# Editing a minibinder against a nucleotidyltransferase domain-containing protein

The target is a nucleotidyltransferase domain-containing protein from Pseudomonadota, possibly a single domain of it.

Target sequence: MLKPEVIQEAVRRIVAAAQSPSRVILFGSYARGEAREDSDLDLMVIEDEVADIGEEMIRLQDAIGWLGVDVDVLVYSEAEYEKRKSWCSTPVFWAMREGKVLYEHPL

Starting binder: SPEEERRRHERIKKLIAKEARKVILSEYDELIAASPAERKELVEELKDMLFFRALKAYGFRDVKAFNEVHDKVAKEILGNQ

Structure prediction before any mutation:
Amino acid sequence: MLKPEVIQEAVRRIVAAAQSPSRVILFGSYARGEAREDSDLDLMVIEDEVADIGEEMIRLQDAIGWLGVDVDVLVYSEAEYEKRKSWCSTPVFWAMREGKVLYEHPL
Amino acid sequence: SPEEERRRHERIKKLIAKEARKVILSEYDELIAASPAERKELVEELKDMLFFRALKAYGFRDVKAFNEVHDKVAKEILGNQ
């Protein structure tokens, strides 16, 4: 079972590194309560704008580094997140249904 | 060595292609049923998800090469659908 402090630190590093962080959402096995010792920590990062989603994933992955668990970062812009909420085969759809918001930027 | 890195890079591109085929085929019925505009957006979502997986599984950081491999596979399977 992953300690809450590790999750909090991952979120802190993401928010510090992201260009325009809007939300950080826990998804996958940890959000479902099905995580095991070897499970990855899956985090979805929503940003106001993202020039290149693949490059941003790499940048945020590097900024998190190693916290004793593999952390997977999936990045969307706000616009892309809104477009993809209705697709049941996508991570966005499942994040909307079962995800847990760990950070939300104040308006 | 540089030569070993180049061979590893090429091997990973083949694995990326294989995984892309698997995922696109598993979603084929939904992709074909979607409008052309919706299909294009679904394919882009699958591409983002698959890059995420390749980065974690292999440390594959070459976004341009990933996009080229994925786009080729998607075209082969979906064509002008």

All structures and outcomes here are computed rather than measured, with each effect judged by comparing predicted interfaces.

## Round 1: E45→D and R61→Y

Binder E45, on helix 2, hydrogen-bonds to target Y76 and forms a salt bridge with target R84. Binder R61, in a loop, touches target I58 and pairs with target D62. Predicted binding is far weaker after the edits. The variant cannot be placed reliably, perhaps because both salt bridges suffer.

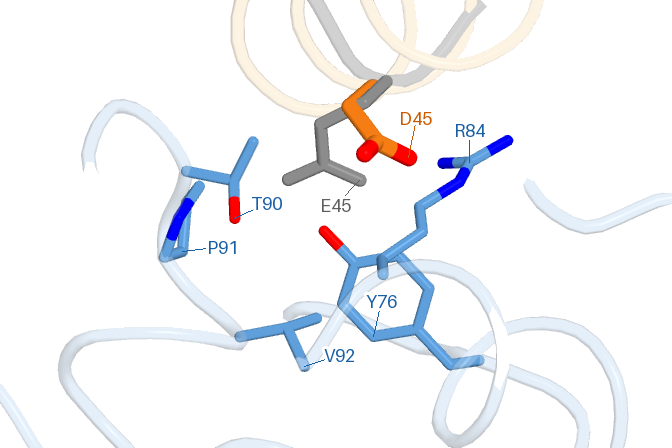
E45→D laid onto the earlier pose near target Y76, R84 and T90, with the old side chain gray, the new one orange and target residues blue. Each close-up shows one of several predicted models, with close polar atoms joined by dashes; a bond that most other predictions lack is treated as absent in the text.

## Round 2: E41→L and K56→L

On helix 2, binder E41 pairs with target K83, and binder K56 with target D72. The variant scores far below the incumbent, still the starting design. Its placement is uncertain; leucine cannot form either salt bridge, a plausible cause.

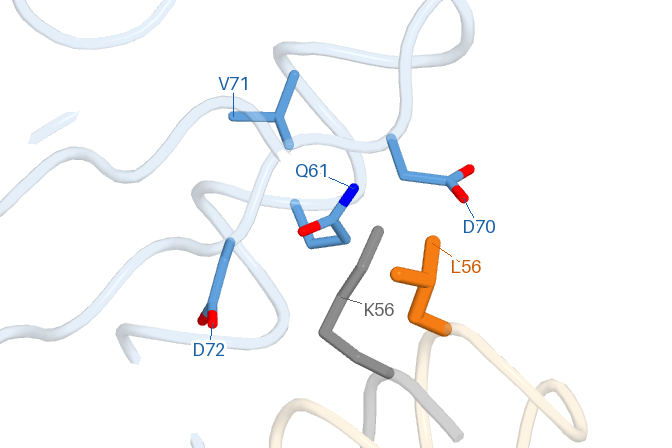
K56→L beside target D70, V71 and D72.

## Round 3: E38→Q, E45→Q and F52→I

Along binder helix 2, E38 grazes target W87, E45 bonds to target Y76 and R84, and F52 covers target M57, D72, V73 and L74. The trio is predicted to be tolerated, with no gain, so the incumbent stays.

Q38 rests on target W87, Q45 hydrogen-bonds to target T90, and I52 keeps only target M57. Binder E41 picks up the salt bridge to target R84, so gains may offset losses.

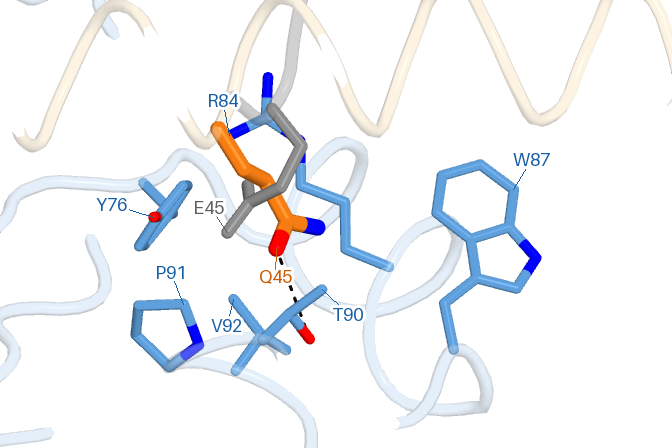
E45→Q among target Y76, R84, W87 and T90.

## Round 4: E41→D

Binder E41 forms a salt bridge with target K83. With the shorter acid, predicted binding is stronger, and this becomes the incumbent. D41 makes the same pairing, so the contacts do not explain the gain.

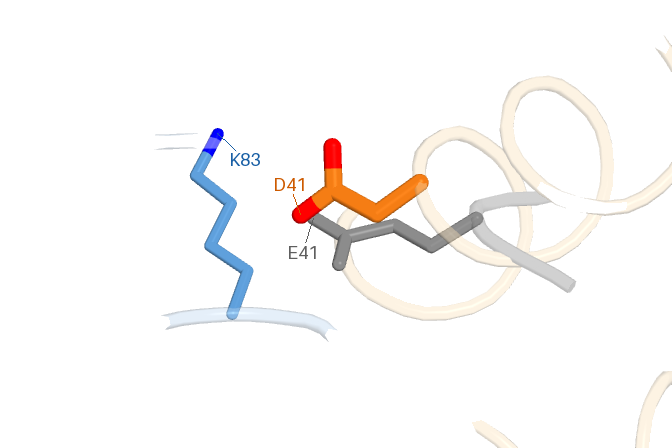
E41→D next to target K83.

## Round 5: F51→L

Binder F51, on helix 2, lies against G54, M57 and I58 of a target helix. The edit is predicted to be severely damaging, and no dependable complex emerges. Glycine has no side chain, leaving a flat patch that a ring probably covers better than leucine.

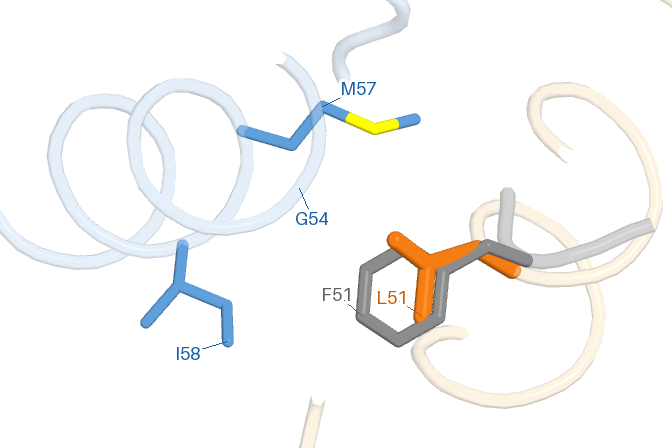
F51→L facing target G54, M57 and I58.

## Round 6: D48→Y

Binder D48, on helix 2, touches target I53 and pairs with target R84, but sits near the like charge of target E80. Tyrosine is superior by the score and is carried forward.

Y48 contacts target I53, M57, L74 and Y76 and hydrogen-bonds to the backbone of target V75. Burying this largely nonpolar surface likely outweighs losing the salt bridge and the binder's helix 1 contacts with target W87 and S89.

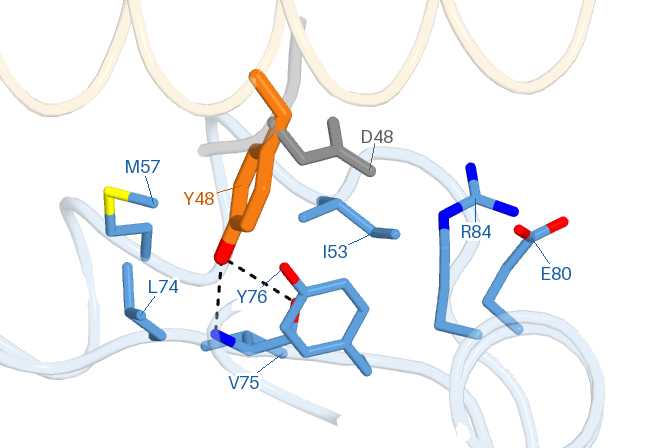
D48→Y amid target I53, M57, L74, V75 and Y76.

## Round 7: L42→Q

Binder L42, on helix 2, leans on target W87. The variant scores above the incumbent and replaces it. Q42 only brushes that ring, while binder D41 settles against target K83, so the benefit may be indirect.

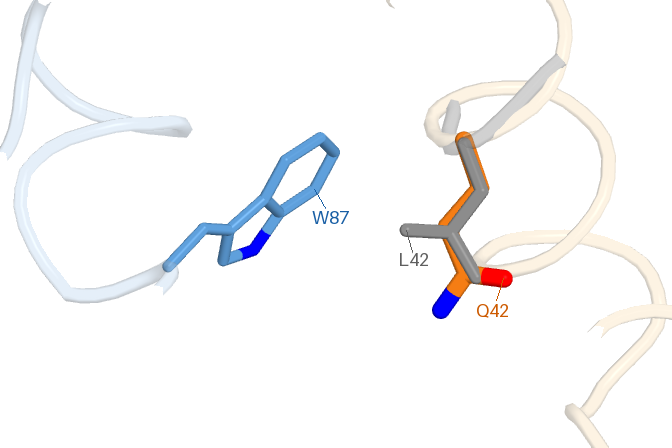
L42→Q beside target W87.

## Round 8: R61→N

Binder R61 rests on target I58 and pairs with target D62. Predicted binding becomes much weaker. N61 still reaches I58, but the salt bridge is gone, as are contacts from binder L55 and V63 to the same target helix. The charge pair probably anchors this end of the interface.

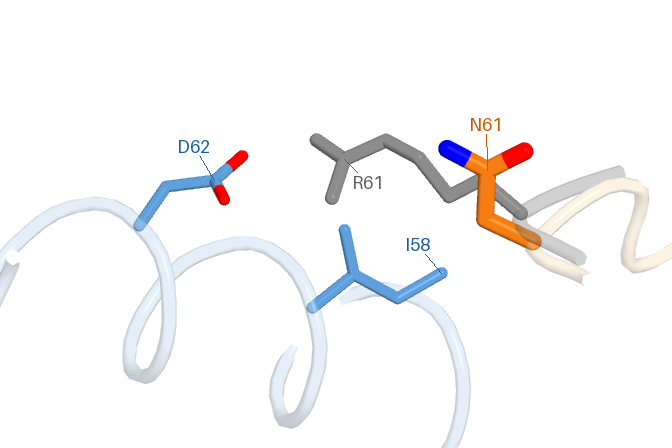
R61→N with target I58 and D62.

## Round 9: E44→Q and E45→L

Binder E44, on helix 2, skims target R84, while binder E45 bonds to target Y76 and R84. The variant is markedly inferior by the score. Q44 remains peripheral, and L45 keeps the packing against target R84, W87 and T90. Losing the hydrogen bond and salt bridge at position 45 is the likelier cause.

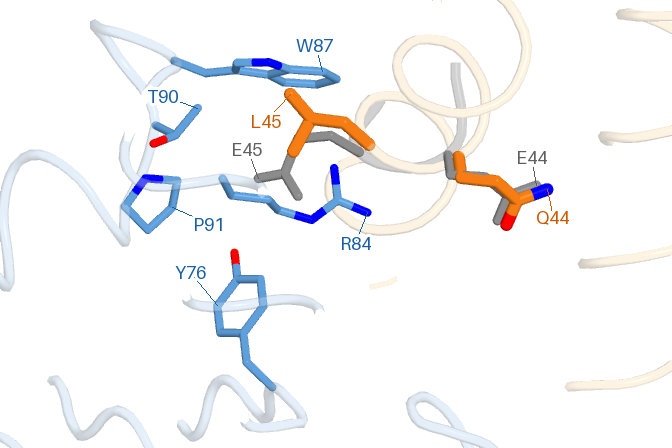
E45→L and E44→Q near target Y76, R84 and W87.

## Round 10: Q42→R, R61→N and V63→R

In the binder, Q42 grazes target W87, R61 pairs with target D62, and V63 on helix 3 touches target G54 and E55. Together the edits score far below the incumbent.

R42 lies against target W87 and R63 gains a salt bridge to target D52. Apparently neither makes up for R61→N, which is costly alone.

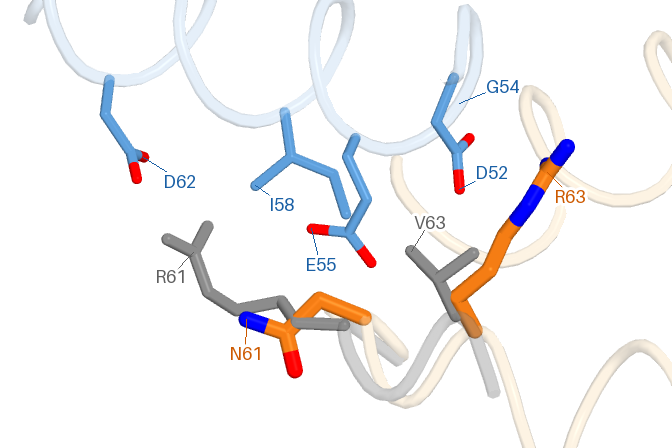
V63→R and R61→N near target D52, G54, I58 and D62.

## Round 11: L55→R, K56→R and R61→A

Binder L55, on helix 2, covers target M57 and I58; binder K56 and R61 pair with target D72 and D62, respectively. This set is predicted to be highly damaging, leaving no trustworthy pose. Removing R61 could suffice, and placing a charge against nonpolar side chains may add to the cost.

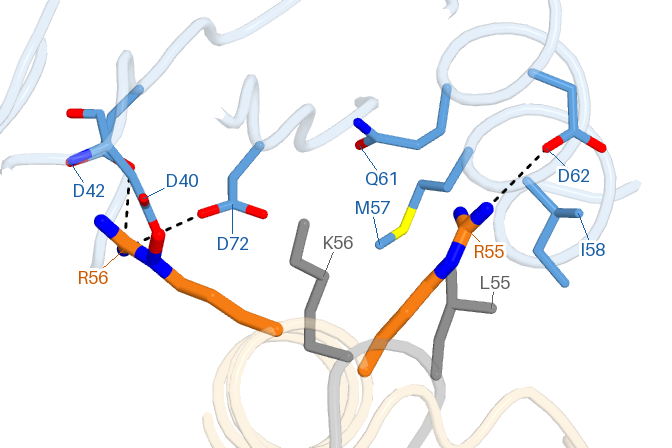
K56→R and L55→R near target M57, I58 and D72.

## Round 12: Q42→L, Y48→N and F52→W

In the binder, Q42 skims target W87, Y48 spans target I53, M57, L74 and Y76, and F52 meets target M57, D72 and L74. Predicted binding is stronger, and all three edits enter the incumbent.

W52 reaches target M57, L60, Q61, I64, D72 and V73 and hydrogen-bonds to the backbone of target V71. N48 keeps target I53 and M57, and L42 is marginal. Tryptophan's larger ring and NH donor may help, though this round does not isolate them.

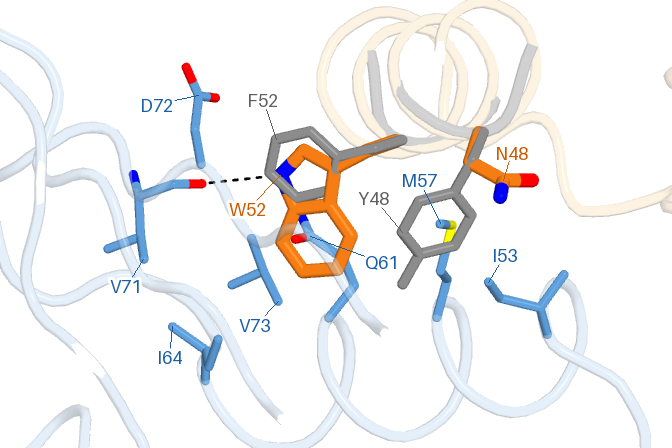
F52→W and Y48→N near target I53, M57, Q61 and V71, with the old binder laid onto the new pose.

## Round 13: K56→H

Binder K56 forms a salt bridge with target D72. Histidine scores far below the incumbent. H56 touches and hydrogen-bonds to that aspartate, but histidine is mostly neutral, suggesting that the positive charge matters.

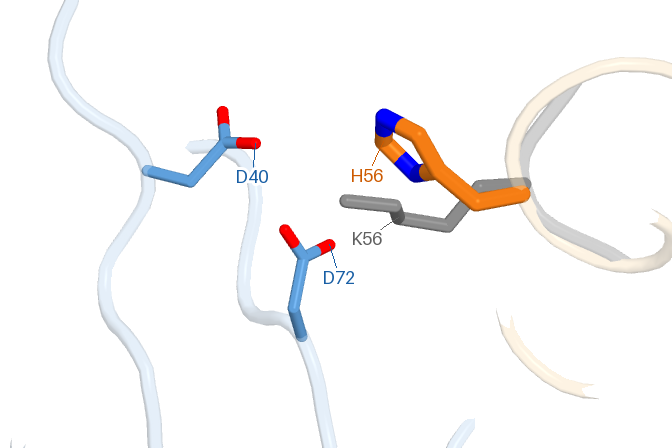
K56→H near target D40 and D72, with the old binder laid onto the new pose.

## Round 14: N48→W and M49→Q

Binder N48 touches target I53 and M57, while its neighbor M49 has no consistent partner. The pair is predicted to be advantageous and is kept.

W48 covers target I53, G54 and M57, whereas Q49 only brushes target L74 and P91. Binder D41 also gains a hydrogen bond to target W87. A ring at 48 plausibly helps, as in round 6, but Q49 may contribute.

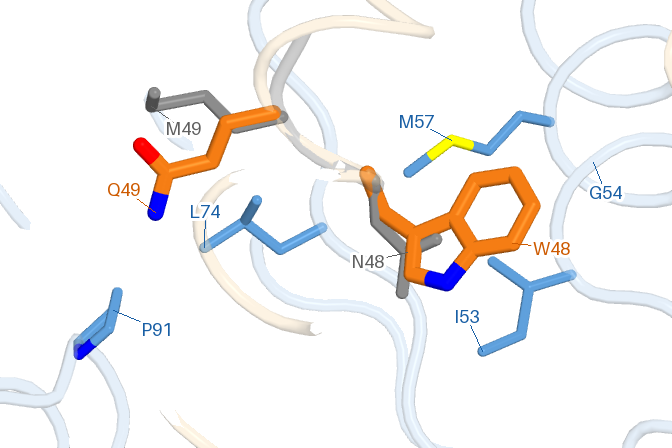
N48→W and M49→Q with target I53, G54, M57, L74 and P91.

## Round 15: D41→Q and Q49→M

Binder D41, although near target E80, pairs with target K83 and R84 and hydrogen-bonds to target W87. Binder Q49 grazes target L74 and P91. The variant is inferior by the score. Q41 merely rests on target W87 and M49 stays marginal, pointing to the missing acid as the likely cause.

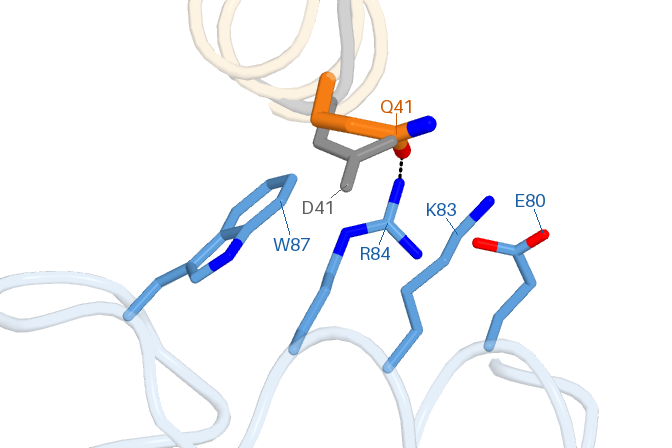
D41→Q among target E80, K83, R84 and W87.

## Round 16: W52→M

Binder W52 spans the target's helical M57 and Q61 and its strand at V71 to V73. Predicted binding is weaker with methionine. M52 retains only target M57 and D72, so the ring's breadth and its hydrogen bond to the target backbone probably matter.

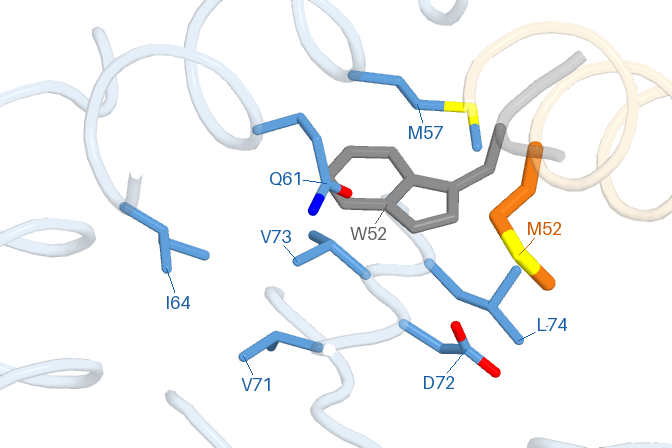
W52→M near target M57, Q61, V71 and D72.

## Round 17: E38→L

Binder E38 lies against target W87. The variant scores about level with the incumbent, which stays. L38 makes the same contact, suggesting that charge is unimportant here.

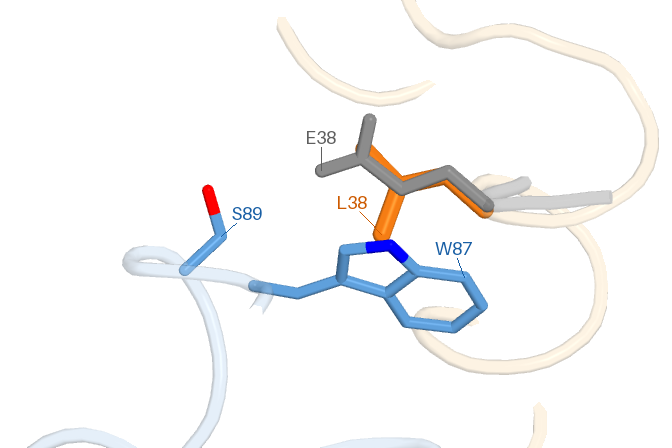
E38→L beside target W87 and S89.

## Round 18: E45→Q and W48→E

Binder E45 bonds to target Y76 and R84, and binder W48 covers target I53, G54 and M57. Predicted binding is far weaker.

The binder shifts: E48 takes over the bonds to target Y76 and R84, and Q45 moves onto target W87. Since E45→Q is tolerated alongside other edits in round 3, losing the ring seems the larger cost.

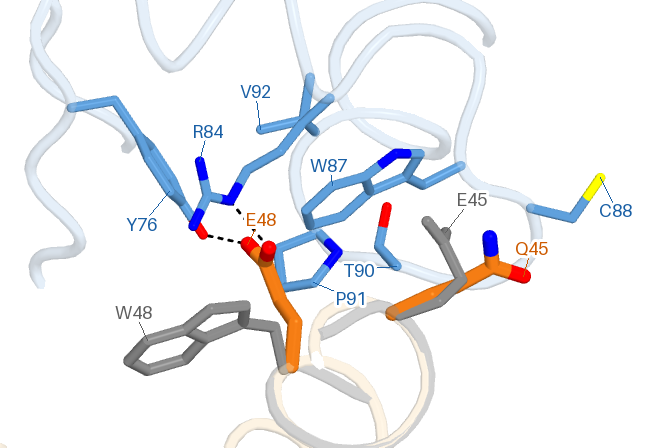
W48→E and E45→Q near target Y76, R84 and W87, with the old binder laid onto the new pose.

## Round 19: F51→V

Binder F51 still sits on target G54, M57 and I58. Valine is predicted to be very damaging, and the binder finds no reliable placement. As with leucine, a smaller branched side chain seems unable to replace the ring.

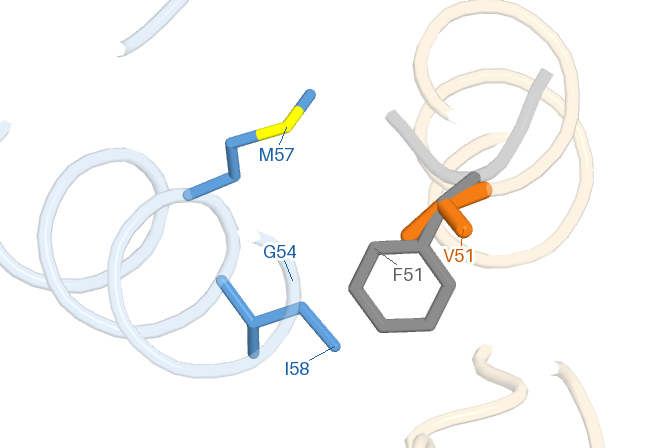
F51→V facing target G54, M57 and I58.

## The final design

The best design is the round 14 variant, which scores far above the start. It carries E41→D, D48→W, M49→Q and F52→W, with position 42 back at leucine.

Final binder: SPEEERRRHERIKKLIAKEARKVILSEYDELIAASPAERKDLVEELKWQLFWRALKAYGFRDVKAFNEVHDKVAKEILGNQ

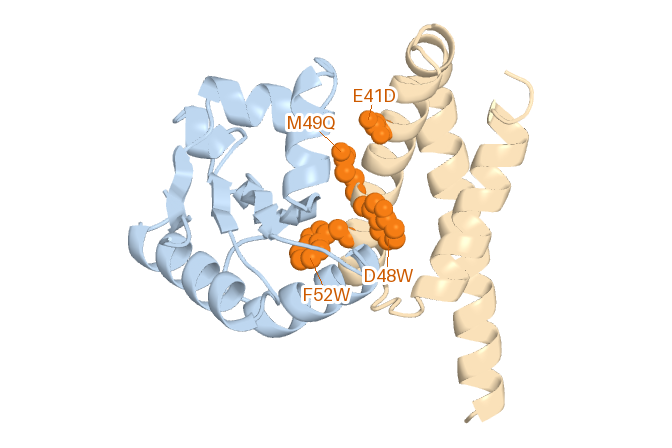
The final complex, with the target pale blue, the binder pale orange and side chains that differ from the start as orange spheres.

## What this target wants from a binder

The predictions favor an aromatic core on binder helix 2, gathered around target M57. W48 and F51 cover the target helix near G54, while W52 reaches across to the backbone of target V71.

Around that core they favor complementary charges: binder D41 facing target K83 and R84, binder E45 facing target Y76 and R84, binder K56 facing target D72, and binder R61 facing target D62. Binder positions 38, 42 and 49 appear more permissive.

They argue against replacing F51 with a small aliphatic residue, giving up either tryptophan, or neutralizing K56 or R61. On the less direct evidence of combined edits, they also disfavor a neutral residue at 41 and leucine at 45.